Engineer: The target is the bacterial sulfur carrier protein ThiS: MSSPERITVDVNGRPVEVPPGAPVPDVLHAAGIPADRKGIAVALDGAVVPRSQWAETQVDPGAVLEVVTATQGG

The starting design is an 89-residue minibinder: SKELLEEILILIREIISILKKLGLDELAKNIESALLVLIKKFNPDDDESLKNLYIAIYEFFEDIFEESDSDIYEETKGILKKIKEKLNQ

A model of the two together, with the target as the first chain:
Amino acid sequence: MSSPERITVDVNGRPVEVPPGAPVPDVLHAAGIPADRKGIAVALDGAVVPRSQWAETQVDPGAVLEVVTATQGG
Amino acid sequence: SKELLEEILILIREIISILKKLGLDELAKNIESALLVLIKKFNPDDDESLKNLYIAIYEFFEDIFEESDSDIYEETKGILKKIKEKLNQ
């Protein structure tokens, strides 16, 4: 099937849908989290992903992304 | 590998202490909570996991501590230098 595929990724307990092969910044955007926001750290499937590696890190179906922030509430 | 995790915890505690001395208790609490989530992802059987944790912690602190907020930077730069040195080993 070559129709539009979307995969489901869990971000902080919320399901989001992204295209297959979406990199971490695109998943963050789909979850309403600006990828250029300061003080963000990310773990993918139980493994920490440094910000310098986000653009190269693609998610698989059913991936679990944990996003932590140190910014004061807004 | 346990020793490396302990070193990370000591460095984090030093940064948190500095933030509290600067009157930034809410920021210190938010940072501590975020780092505890990251540290729970540490796999002692995976050296790459530990290296990625160091990198992520360094980048996380560098992001937060902009040079325009120089008091925080001046008080923490020695600690950040120690973390960066571990990344180069």
């Amino acid at each position: 099937m070559s129709s539009p595929e979307r995969i489901t990724v869990d971000v902080n307990g919320r399901p989001v849908e992204v295209p297959p092969g979406a990199p971490v910044p695109d998943v963050l955007h789909a979850a309403g989290i600006p990828a250029d926001r300061k003080g963000i750290a990310v773990a993918l499937d139980g493994a920490v992903v440094p910000r310098s590696q986000w653009a190269e890190t693609q998610v698989d179906p059913g991936a679990v992304l944990e996003v932590v922030t140190a910014t004061q509430g807004g | 590998s346990k020793e490396l995790l302990e070193e990370i915890l000591i460095l984090i505690r030093e940064i948190i202490s500095i933030l509290k001395k600067l009157g930034l208790d809410e920021l210190a609490k938010n940072i501590e909570s975020a780092l505890l989530v990251l540290i729970k992802k540490f796999n002692p059987d995976d050296d790459e996991s530990l290296k990625n944790l160091y990198i992520a912690i360094y980048e996380f602190f560098e992001d937060i501590f902009e040079e325009s907020d120089s008091d925080i930077y001046e008080e923490t730069k020695g600690i950040l230098k120690k973390i960066k040195e571990k990344l180069n080993q």

Analyst: All structures and outcomes discussed here are computed predictions, with no experimental confirmation.

Engineer: What happens with E59R, in the binder's third helix?

Analyst: Predicted binding is much weaker than for the starting design, our baseline. E59 lies against target P50 and R51, hydrogen bonding to the backbone of R51 and S52 and to the S52 side chain. With arginine, no reliable pose emerges. It probably fails to replace the carboxylate as an acceptor, and it brings positive charge toward target R51.

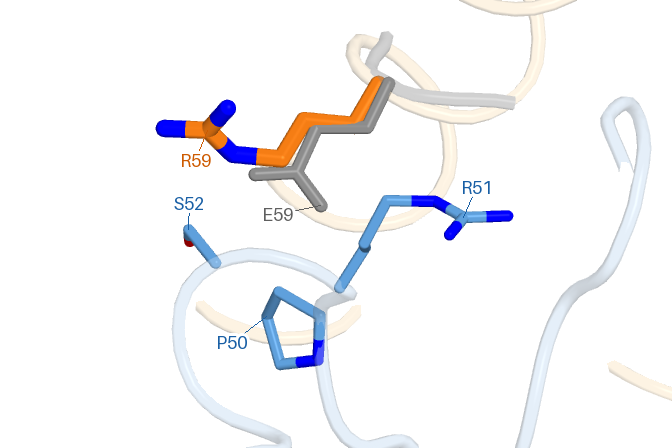
E59R overlaid on the earlier pose near target P50, R51 and S52, with the old side chain gray, the new one orange and target residues blue. Throughout, dashed lines are the polar contacts of just the one model drawn; the discussion ignores those that don't recur across predictions.

Engineer: How does L38A, in helix 2, fare?

Analyst: It scores below the baseline. The leucine rests on a hydrophobic patch made of target A41, V48 and V68, and the alanine candidate cannot be placed with confidence. A methyl group is likely too small to cover that surface.

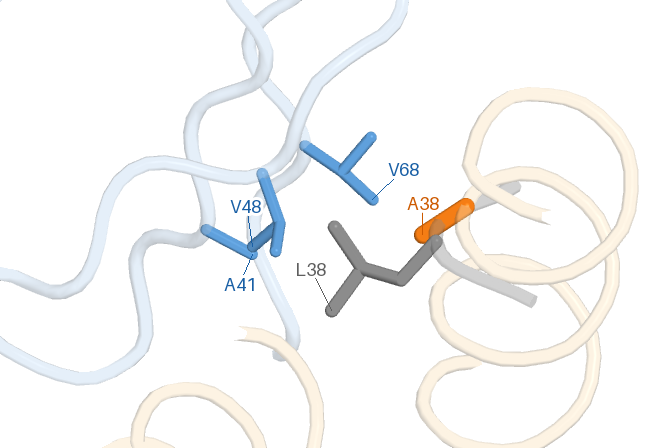
L38A beside target A41, V48 and V68.

Engineer: And I55L, in helix 3?

Analyst: Computed binding is essentially unchanged, so I55 stays. Both isomers sit against target P50, which suggests either hydrophobic shape suits the proline ring. Binder N30 gains a hydrogen bond to the backbone of target A70, and binder E67 meets target K38, with no net benefit.

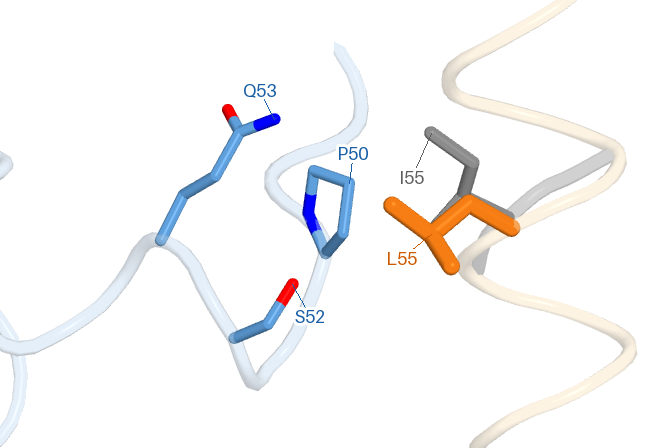
I55L near target P50, S52 and Q53.

Engineer: What about L38I together with D63L?

Analyst: Predicted affinity decreases, and the pose becomes uncertain. Isoleucine branches closer to the backbone and may fit the hydrophobic patch differently. In helix 3, D63 touches target K38 and forms a salt bridge with R51, which leucine cannot make. Either edit, or both, could be responsible.

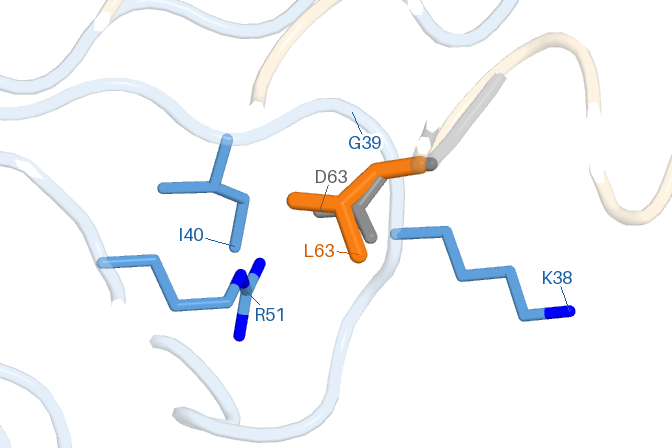
D63L overlaid on the earlier pose, with target K38, G39, I40 and R51.

Engineer: Suppose the edits are N30D in helix 2 and I79V in helix 4.

Analyst: Computed binding goes up, and this candidate becomes the baseline. N30 only grazes target T69, A70 and T71, whereas D30 settles against A70. Position 79 has no consistent target contact with either residue, and binder E59 loses its packing on target P50. These small shifts don't reveal which edit supplies the gain.

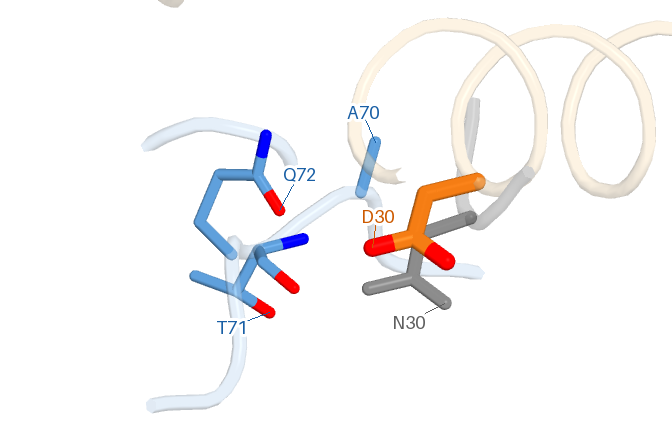
N30D alongside target A70, T71 and Q72.

Engineer: What does I31V do on that baseline?

Analyst: Predicted binding is weaker. Isoleucine and valine at this helix 2 position both just brush target A70, so the contacts offer no explanation. The missing methyl group might matter to the binder's own packing.

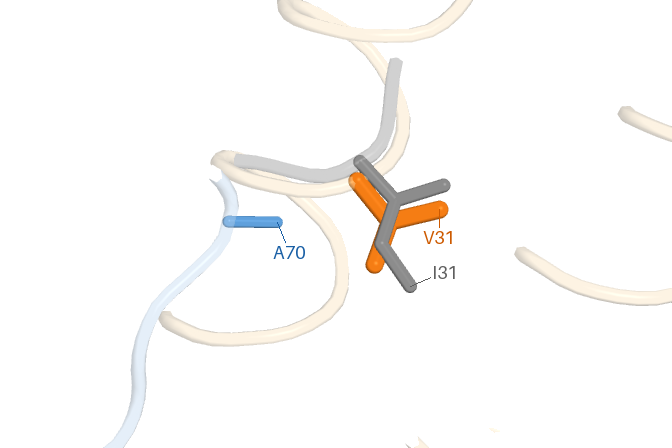
I31V near target A70.

Engineer: How about reversing one edit with D30N and adding E59D?

Analyst: The pair scores below the baseline. N30 returns to grazing target T69 and A70. D59 keeps the charge but hardly reaches target R51, and the hydrogen bonds to R51 and S52 disappear. Binder F60 and I64 pick up target T69 and A70, respectively. The shorter acid is a plausible cause, though this candidate cannot separate the edits.

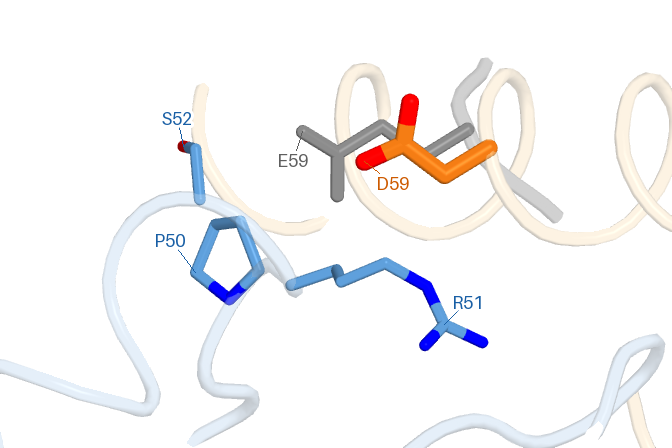
E59D facing target P50, R51 and S52.

Engineer: What comes of A34F with V37K, both in helix 2?

Analyst: Predicted affinity holds about level, and the baseline stays. A34 and V37 each touch target V68. F34 spreads across I40, A41, V68, T69 and A70, while K37 keeps V68 and hydrogen bonds to the T69 backbone. The binder shifts, bringing its F42 onto target A43, G46 and V48. Meanwhile binder D30, L38 and K41 lose target A70, V48 and G46, respectively, so gains and losses may cancel.

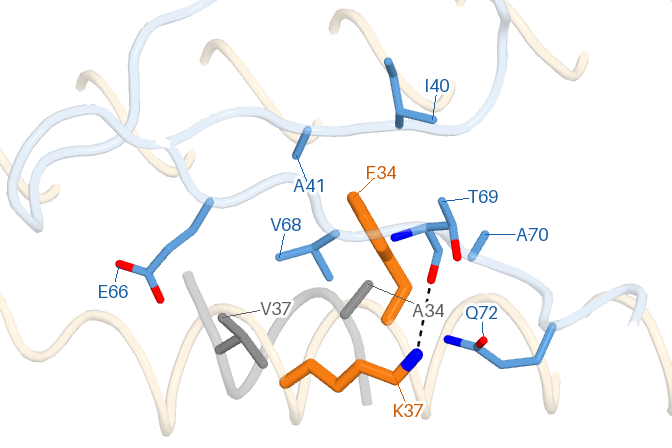
A34F and V37K with target I40, A41, E66, V68, T69, A70 and Q72.

Engineer: How does L38A behave now that D30 and V79 are present?

Analyst: Computed binding drops sharply. Removing the leucine from target A41, V48 and V68 again leaves no dependable pose, which supports the idea that this patch needs hydrophobic bulk.

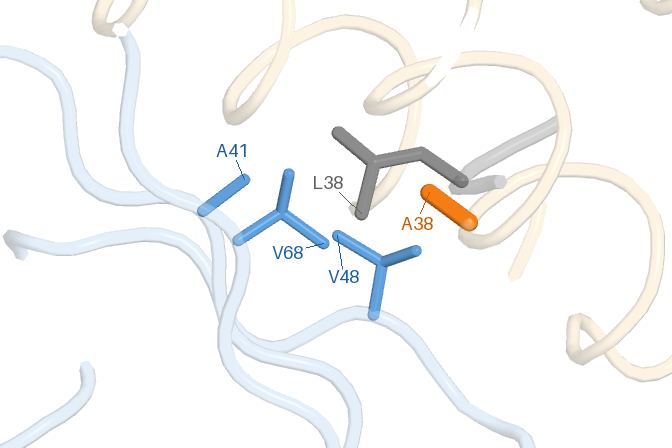
L38A opposite target A41, V48 and V68.

Engineer: And E59R in this same background?

Analyst: It scores far below the baseline. Here too the glutamate hydrogen bonds to target R51 and S52, and the arginine candidate has no trustworthy placement. Those residues begin a short helix, where exposed backbone NH groups generally favor an acceptor with negative charge.

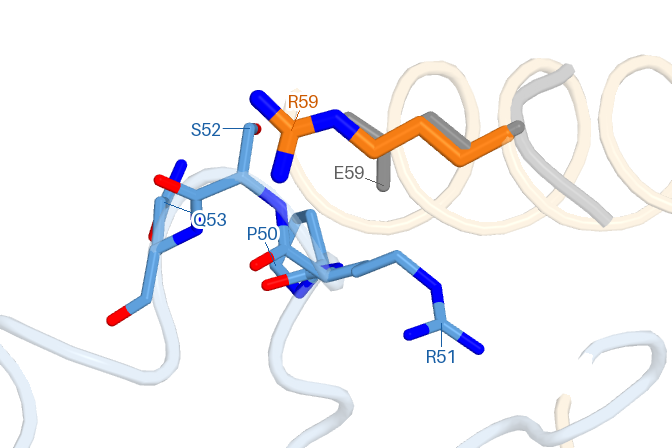
E59R overlaid on the earlier pose, with target P50, R51, S52 and Q53.

Engineer: What about E59D by itself?

Analyst: Predicted affinity decreases. Aspartate only skims target P50, R51 and S52, making none of glutamate's hydrogen bonds, and binder N52 loses its hydrogen bond to target Q53. Charge alone seems insufficient: the carboxylate apparently needs glutamate's extra methylene to reach its partners.

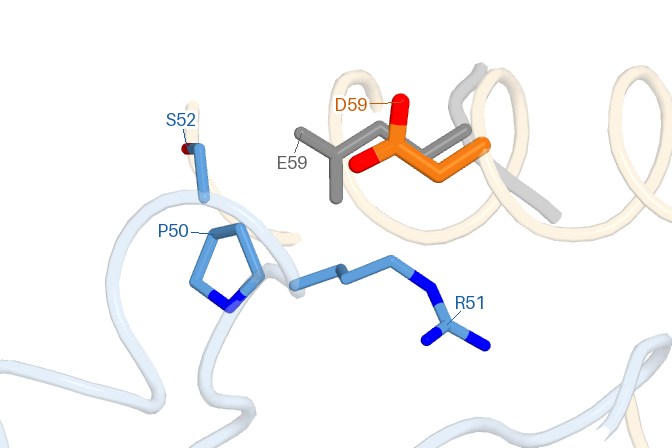
E59D next to target P50, R51 and S52.

Engineer: How does the same shortening play out with E26D?

Analyst: Computed binding barely moves, and E26 is retained. Neither acid at this helix 2 position contacts the target consistently, so there is presumably little for a shorter side chain to lose.

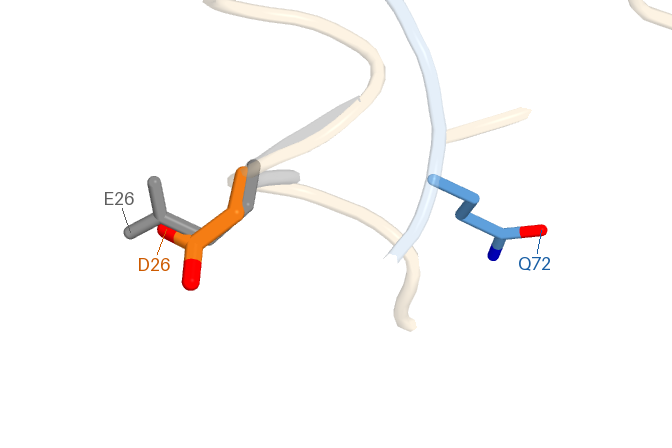
E26D in the vicinity of target Q72.

Engineer: What is the result of K41N plus E59Y?

Analyst: Predicted binding is far weaker, with no convincing pose. Binder K41, in helix 2, lies along target A43 and G46 and forms a salt bridge with target E66. Asparagine is shorter and uncharged, while tyrosine replaces the hydrogen-bonding carboxylate at 59 with a bulky ring. Polar anchors at both sites are removed together, so the cost of each is unknown.

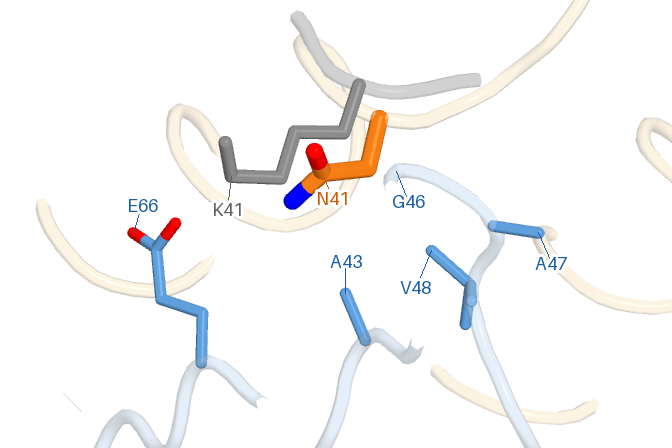
K41N overlaid on the earlier pose among target A43, G46, A47, V48 and E66.

Engineer: And I31K combined with A56V?

Analyst: Computed binding goes down. K31 loses isoleucine's faint contact with target A70. In helix 3, V56 presses on target V48 and P50, which alanine only approaches, and binder F42 and L53 also reach V48. However, binder D30, A34 and L38 come away from target A70, V68 and V48, respectively. Valine may crowd the leucine, or lysine may disturb the binder's packing, but neither edit is isolated.

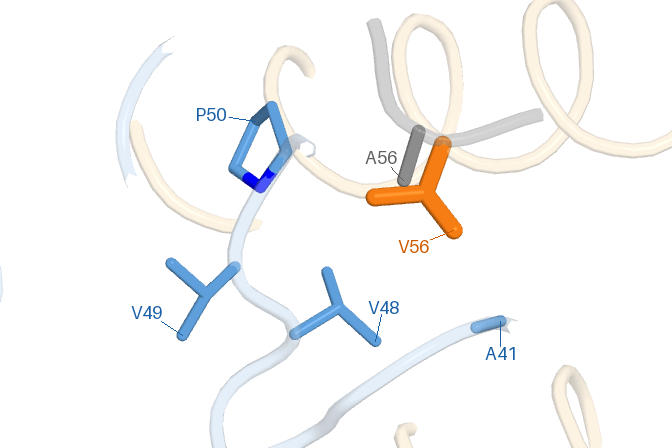
A56V with target A41, V48, V49 and P50.

Engineer: What does A34F do without V37K?

Analyst: It scores above the baseline and is carried forward. Where alanine reaches only target V68, the ring covers I40, A41, V68, T69 and A70, and binder F42 joins in on target A43, G46 and V48. Binder D30, K41 and F60 give up target A70, G46 and I40, respectively. Broader burial of the target's largely nonpolar strands probably outweighs those losses.

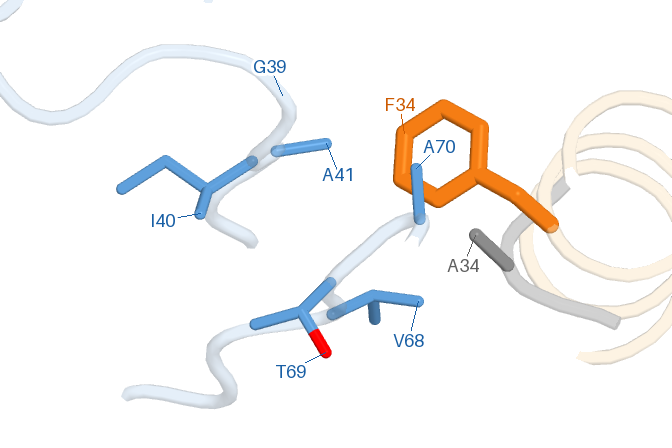
A34F against target G39, I40, A41, V68, T69 and A70.

Engineer: How does L53I, in helix 3, compare with that?

Analyst: Predicted affinity increases, making this the new baseline. Both side chains contact target V48, and binder V37 actually loses its packing on target V68. Isoleucine may fit more snugly, but the contacts don't account for the gain.

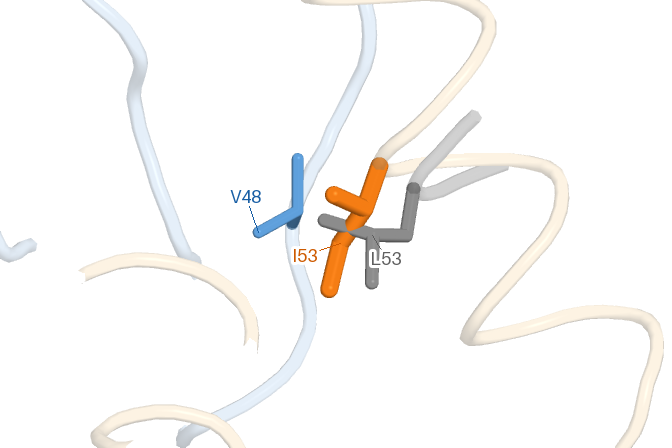
L53I beside target V48.

Engineer: What if V37K is added to this baseline?

Analyst: Computed binding falls steeply, and no credible pose remains. V37 now makes only glancing contact with target V68, so lost packing hardly explains it. Lysine was accommodated earlier alongside F34, in a shifted pose with L53, though that pair lacked the gain of A34F alone. It seems unfavorable here, at a cost that may depend on its surroundings.

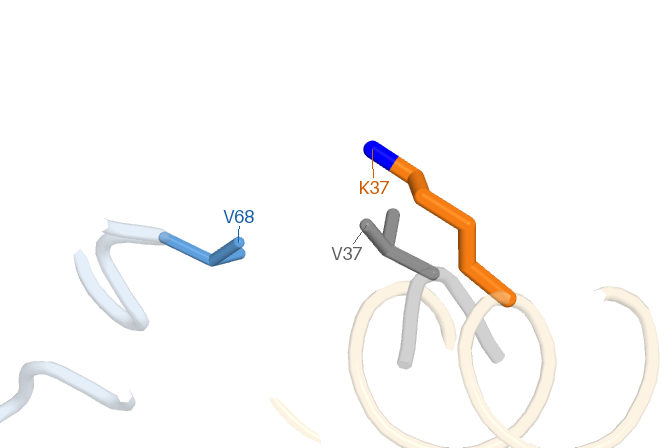
V37K overlaid on the earlier pose near target V68.

Engineer: And L38A together with F42V, both in helix 2?

Analyst: Predicted binding is much weaker. L38 covers target A41 and V68, and F42 spans target A43, G46, V48, E66 and V68. A38 merely brushes G46 and V48, and V42 has no lasting contact. The binder shifts: its L27, I31 and F34 find new contacts, but F34 leaves target T69 and A70, and the salt bridge from K41 to target E66 breaks. Shrinking both side chains likely hollows out the interface, although L38A is costly alone and F42V's share is unclear.

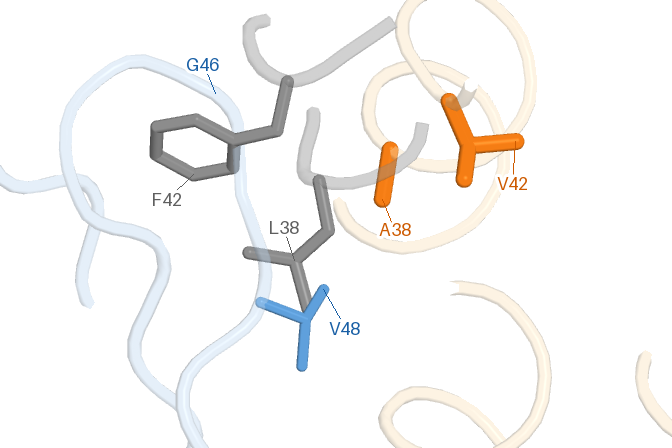
F42V and L38A near target G46 and V48, with the old binder overlaid on the new pose.

Engineer: Which design is best overall?

Analyst: The one carrying N30D, A34F, L53I and I79V. It scores far above the starting design and has a confidently predicted interface. Its sequence is: SKELLEEILILIREIISILKKLGLDELAKDIESFLLVLIKKFNPDDDESLKNIYIAIYEFFEDIFEESDSDIYEETKGVLKKIKEKLNQ

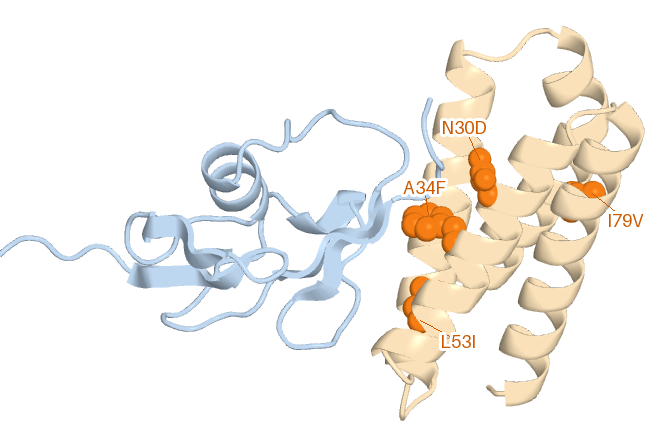
The final complex, with the target pale blue, the binder pale orange and side chains that differ from the start as orange spheres.

Engineer: So what does this target want from a binder?

Analyst: The predictions favor large hydrophobic side chains from helix 2 over the target surface around A41, V48 and V68: phenylalanine at 34 and leucine at 38, with F42 alongside. From helix 3, isoleucine is preferred to leucine at 53, against target V48. Either serves at 55, against P50, and F60 covers target G39 and A70.

Among polar contacts, the clearest preference is glutamate at 59, long enough to hydrogen bond to target R51 and S52. Binder K41 pairs with target E66, and binder D63, E66 and E67 gather around target K38, though none of these is tested individually. D30 and V79 are supported only as a pair.

The predictions argue against shrinking binder L38, shortening or reversing the charge of E59, trimming I31 to valine, and putting lysine at 37. They also show that added contacts can come with no gain in predicted affinity, so each one should be weighed against what it displaces.